Mutations in a nanobody directed at a fungal aspartate--tRNA ligase

Target, aspartate--tRNA ligase from Coniochaeta (possibly a single domain): MAIAADFQRVYEVGPVFYFKNSGSDECLAEYIGLDLEMTLSYSYNELMQVVCGLLKDIFATVQSMRGLQILRQRQPSVDLVWPDKLPIVHFGDALQMLRKDGFDAEDKDLSAQDEKRLGELVKERYESDCYVLDRLPACAQPFYMQKCVEDLAWTNSFDVFVRGQRIGSGGQRIHEPQELRMSMRNTGMSEDDVEEYLIGFDLGIPPHGGASLDLDRLVAALLQLEDHCYLLPTISGLR

Starting nanobody: QVQLVESGGGLVQPGRSLRLSCAASGYTSSFRYSAWYRQAPGKQRELVASIDIFRIIFYADSVKGRFTISRDNGKNTVYLQMNSLKPEDTAVYYCNVGNGVYWGQGTQVTVSS

The site includes target strand residues Asp159, Arg166 and Ser169, the loop around Pro142 and Tyr144, and the stretch from Asn186 to Asp193. Numbering runs sequentially along each chain, without an antibody scheme. All structures and effects come from computational prediction, not measurement. Each mutant is built on the incumbent, the best design so far, and compared with it. Mutations are always in the binder.

p.Arg32Asn replaces a CDR1 arginine that forms salt bridges with target Asp109 and Asp159 but lies near the like-charged Arg166. In silico, affinity is on par with the incumbent. Asn32 hydrogen-bonds to target Asp159, Arg166 and Ser169, which, with the relief of repulsion, may offset the lost salt bridges.

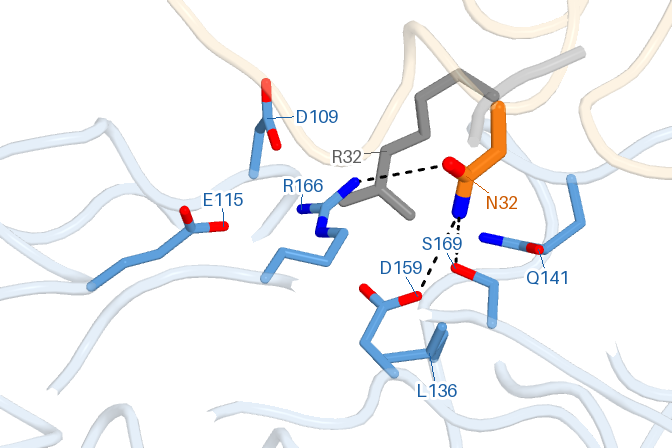
p.Arg32Asn, old side chain in gray and new in orange, with target residues including Asp109, Asp159 and Arg166 in blue. In every panel, a dashed line is a polar contact in that particular model; the text goes by what most predictions agree on, which may be fewer bonds.

p.Thr28Leu + p.Arg32Val changes the same arginine and a CDR1 threonine that grazes target Arg166 and Arg217. The pair likely makes a much looser binder, and no reliable pose emerges. Valine cannot bond with the aspartates, although Leu28 may share responsibility.

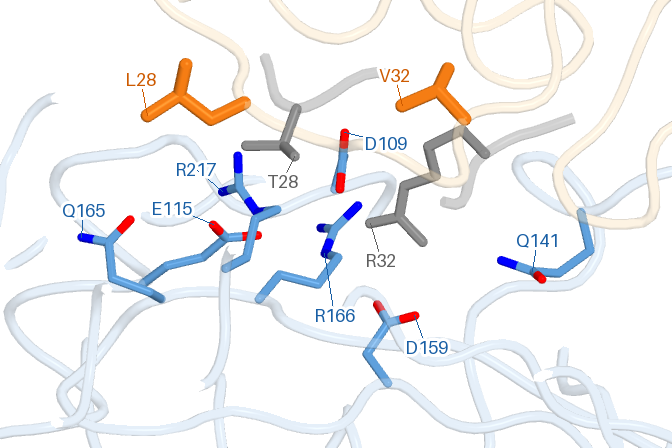
p.Thr28Leu + p.Arg32Val with target Asp109, Asp159, Arg166 and Arg217.

p.Ser29Asp + p.Phe54Thr alters a CDR1 serine at the edge of target Arg166 and a CDR2 phenylalanine lying against Tyr144, Gly170, Arg173, Gly210 and Ala211. The combination is predicted to be neutral for binding. In a shifted pose, Asp29 only brushes target Arg166 and Arg217, while Thr54 meets Ser212. An aromatic ring at 54 thus seems dispensable.

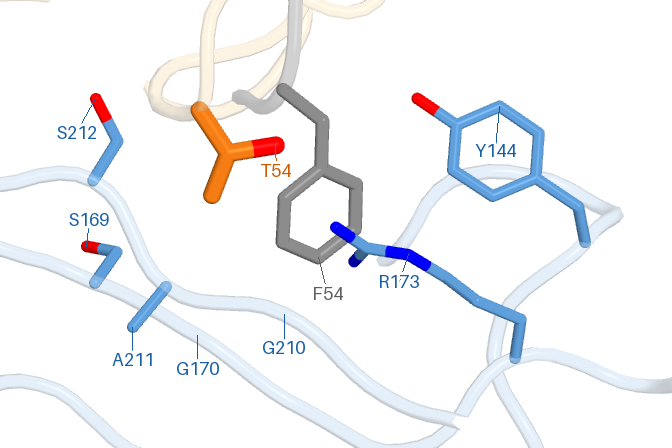
p.Phe54Thr with target Tyr144, Gly170, Ala211 and Ser212.

p.Arg32Gly removes the side chain that bridges target Asp109 and Asp159. Computed affinity declines, and the pose becomes uncertain. Unlike asparagine, glycine offers no replacement side-chain bonds, which suggests that this position needs a polar group.

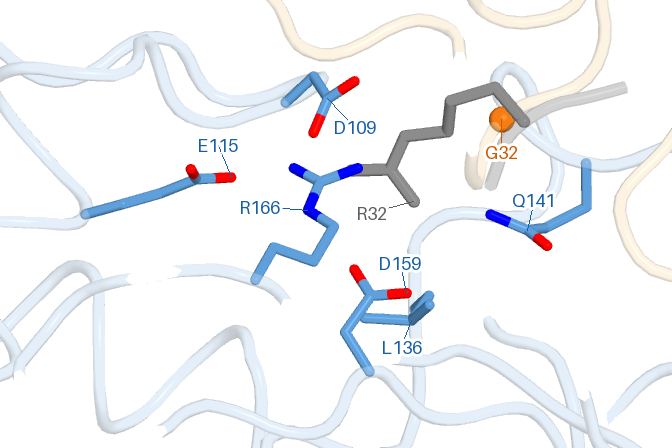
p.Arg32Gly with target Asp109, Asp159 and Arg166.

p.Arg32Asn + p.Ile53Arg again gives up those salt bridges and also replaces a CDR2 isoleucine resting on target Ser169. The mutant is expected to bind far more loosely and has no dependable pose. Since Asn32 alone is tolerated, Arg53 is implicated, perhaps through its bulk or its charge near target Arg166.

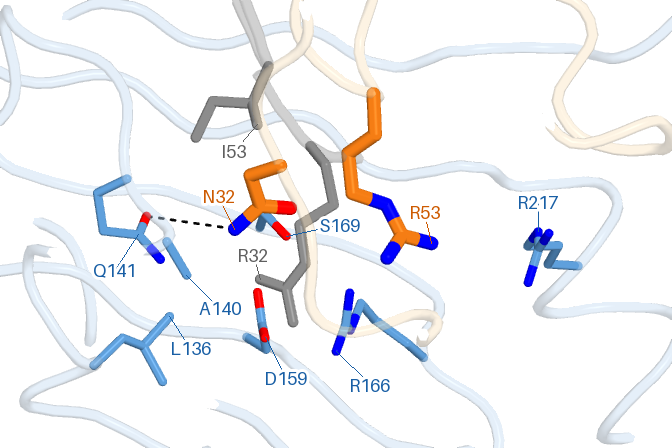
p.Arg32Asn + p.Ile53Arg with target Asp159, Arg166 and Ser169.

p.Tyr27Arg + p.Ser30Asn changes two CDR1 residues: the tyrosine hydrogen-bonds to target Asp109, and the serine skims Arg217. The predicted effect is neutral. Arg27 forms salt bridges with target Glu106 and Asp114, and Asn30 bonds to the Leu110 backbone. However, the pose moves and binder Arg32 loses its bridge to target Asp109, so gains and losses may cancel.

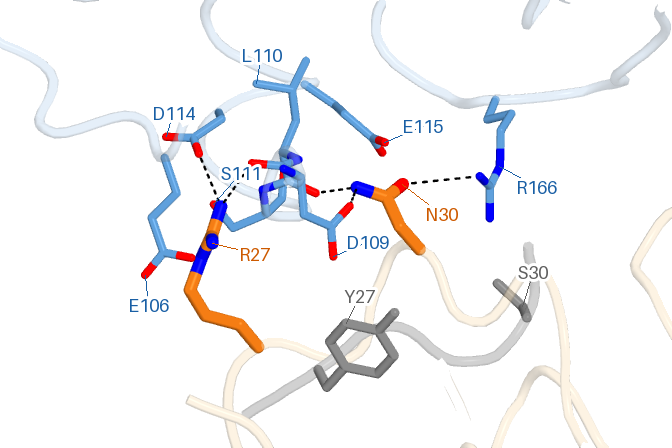
p.Tyr27Arg + p.Ser30Asn with target Glu106, Asp109, Leu110 and Asp114, the old binder laid onto the new pose.

p.Gly100Gln adds a side chain at a CDR3 position with no stable target contact. Modelled affinity improves, and the mutant becomes the incumbent. Gln100 itself only grazes target Cys139 and Asn186, but binder Thr28 and Ser30 now contact target Arg166, and binder Ser29 bonds to target Arg217. The benefit may be partly indirect.

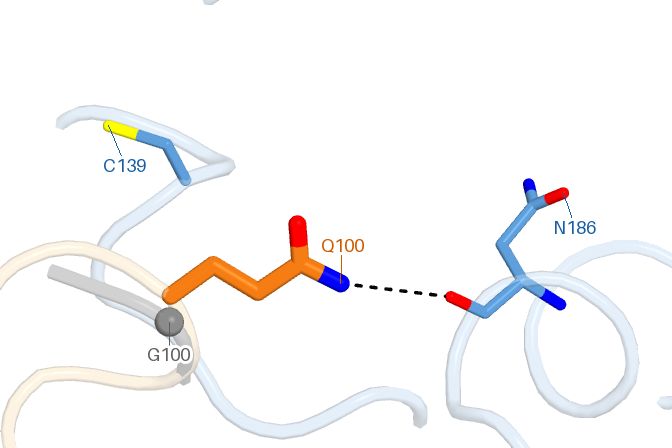
p.Gly100Gln with target Cys139 and Asn186.

p.Ile56Lys replaces a CDR2 isoleucine in contact with target Tyr144. It likely makes a tighter binder and is carried forward. Lysine keeps that contact, presumably through its aliphatic stem, despite the like charge of target Arg173 nearby. Binder Asp52 and Arg55 gain contacts with target Pro142 and Val16, respectively, so a resettled CDR2 may account for the improvement.

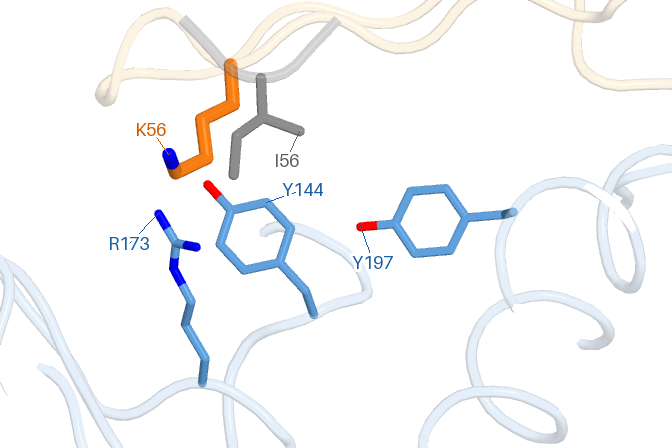
p.Ile56Lys with target Tyr144, Arg173 and Tyr197.

p.Asp52Pro replaces a CDR2 aspartate that sits against target Pro142 and Tyr144 and hydrogen-bonds to the latter. It is predicted to be strongly detrimental, leaving no credible pose. Proline cannot make that side-chain bond and may also distort the loop.

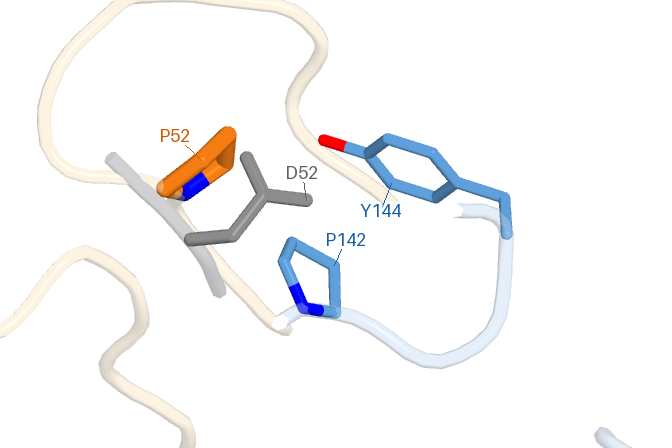
p.Asp52Pro with target Pro142 and Tyr144.

p.Phe58Met exchanges a CDR2 ring that lies on target Met189 and Asp193. In silico, affinity falls sharply. Met58 instead contacts target Phe143, Val194 and Tyr197, while binder framework residues Tyr37 and Leu47 lose hydrogen bonds to the backbone of target Thr187 and Gly188. The rigid ring may help hold this stretch against the framework.

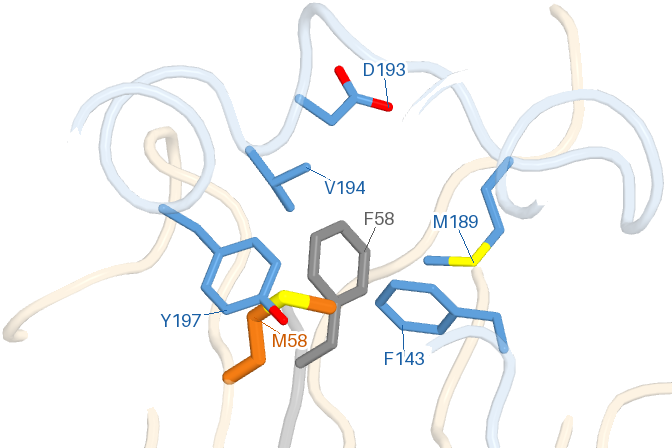
p.Phe58Met with target Phe143, Met189, Asp193 and Tyr197.

p.Tyr33Trp + p.Phe54Met changes a CDR1 tyrosine on target Pro142 and the phenylalanine that by now contacts Met145, Ser169 and Gly170. The pair likely tightens binding and joins the incumbent. Trp33 covers target Pro142, Phe143 and Thr187, and Met54 lies across Ser169, Gly170 and Gly210 to Ser212. A broader ring and a flexible chain over small residues may both improve the fit, but their contributions are not separated.

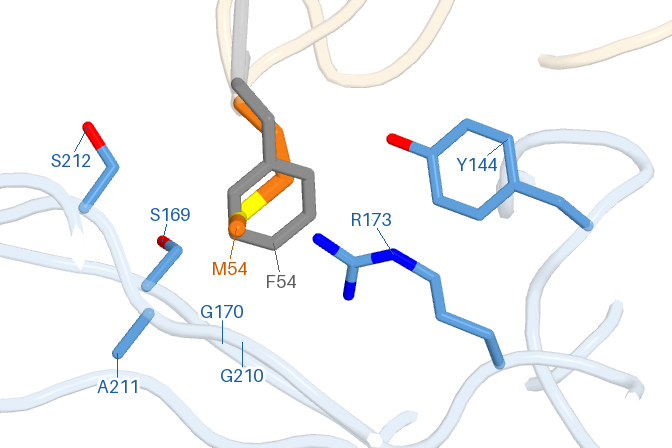
p.Phe54Met with target Ser169, Gly170, Gly210, Ala211 and Ser212.

p.Gln100Ile replaces the glutamine, which now hydrogen-bonds to the backbone of target Asn186 and rests on Thr187. The mutation is predicted to be highly detrimental. Ile100 scarcely reaches either residue, and binder Trp33 also loses target Thr187. A long, polar side chain appears to secure this edge.

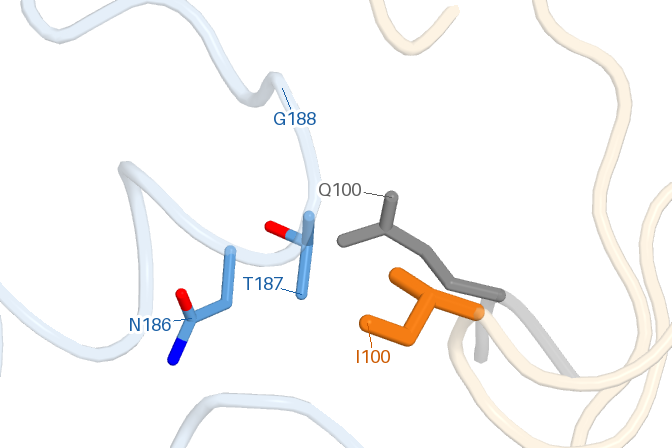
p.Gln100Ile with target Asn186, Thr187 and Gly188.

p.Val101Ala + p.Tyr102Glu alters a CDR3 valine on target Cys139 and a tyrosine that just reaches Glu106 and Lys108. Computed affinity declines. Neither new residue holds a contact, the pose shifts, and the framework bonds to target Thr187 and Gly188 disappear. Lost valine packing may contribute, but neither mutation is isolated.

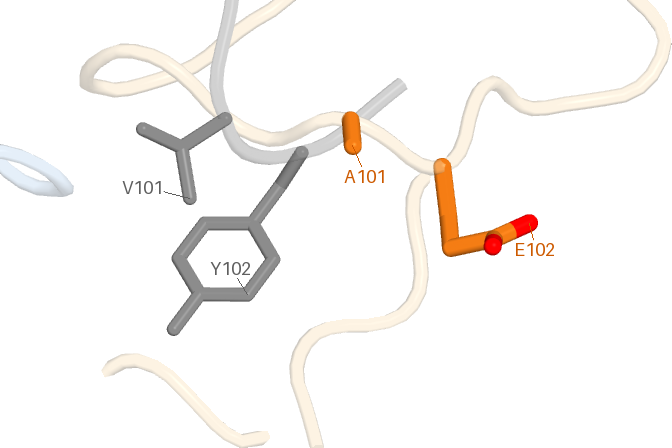
p.Val101Ala + p.Tyr102Glu, the old binder laid onto the new pose, with no target residue near enough to draw.

p.Arg32Trp + p.Met54Gln replaces the arginine bridging target Asp109 and Asp159 and the methionine lying across Gly170 and Gly210. The result is likely a much looser binder. In a displaced pose, Trp32 moves onto target Pro142, Met145, Ser169 and Gly170, while Gln54 bonds to Arg173 and the backbone of Leu36 and Ala211. These contacts apparently fail to make up for the lost ones, though either mutation could be responsible.

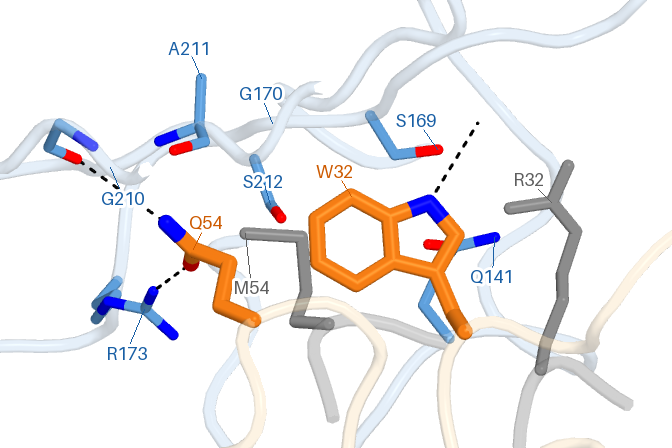
p.Arg32Trp + p.Met54Gln with target Leu36, Ser169, Gly170, Arg173 and Ala211.

p.Tyr102Met changes only the tyrosine at the fringe of target Glu106 and Lys108. It is predicted to be very detrimental to binding. Met102 makes no lasting contact, the pose shifts, and the framework bonds to target Thr187 and Gly188 are lost. The tyrosine's slight contacts do not explain so large an effect; it may support the conformation of CDR3.

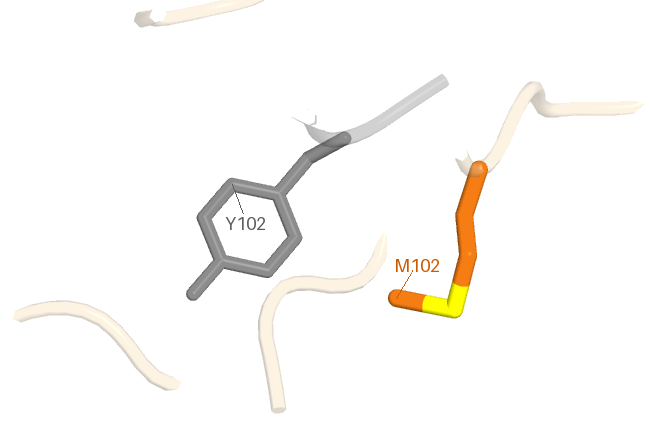
p.Tyr102Met, the old binder laid onto the new pose, with no target residue near enough to draw.

p.Lys56Arg keeps the positive charge of a residue lying on target Tyr144 and near Arg173. Modelled affinity drops steeply. Arg56 has the same neighbors as lysine, so the contacts leave this loss unexplained.

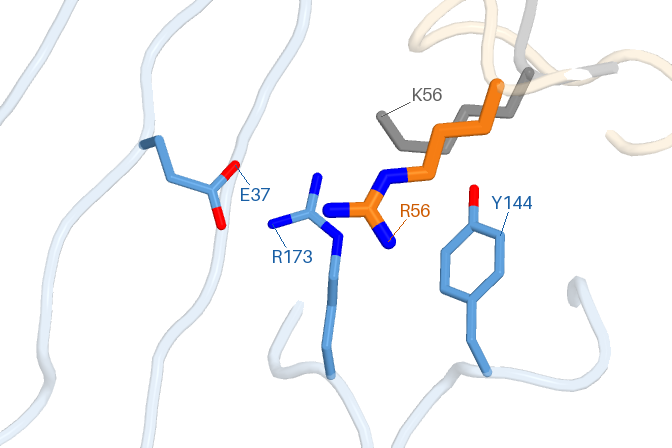
p.Lys56Arg with target Glu37, Tyr144 and Arg173.

The best design carries p.Tyr33Trp + p.Phe54Met + p.Ile56Lys + p.Gly100Gln. It has a confidently modelled interface and is predicted to bind far better than the starting nanobody.

Final sequence: QVQLVESGGGLVQPGRSLRLSCAASGYTSSFRWSAWYRQAPGKQRELVASIDIMRKIFYADSVKGRFTISRDNGKNTVYLQMNSLKPEDTAVYYCNVGNQVYWGQGTQVTVSS

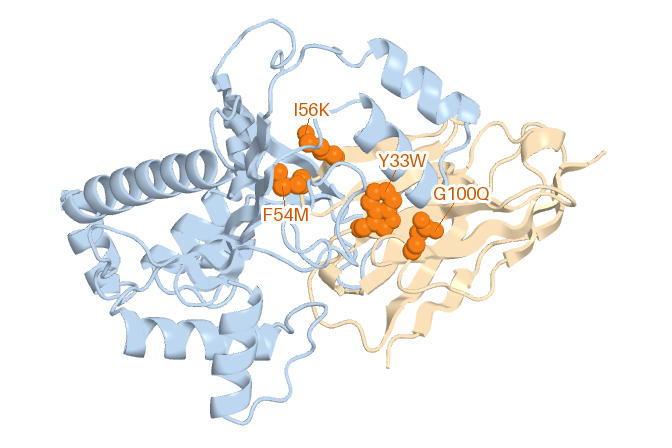
The final complex, with the target in pale blue, the binder in pale orange and side chains that differ from the start as orange spheres.

For this target, the predictions favor a polar residue at binder position 32, arginine or asparagine, to engage target Asp159 and its neighbors. They favor Trp33 over the target's Pro142 and Phe143 together with Met54 over its glycine-rich strand surface, and binder Asp52 and Lys56 against target Tyr144. Along the target stretch from Asn186 to Asp193, they favor the binder's hydrogen-bonding Gln100 and aromatic Phe58, with the backbone-directed bonds of framework Tyr37 and Leu47 intact. Binder Ile53, Val101 and Tyr102 are best retained.

The predictions disfavor glycine at 32, proline at 52, arginine at 56, methionine at 58 or 102, and isoleucine at 100. Arginine at 53 and hydrophobic residues at 32 also look unfavorable, although they appear only in double mutants.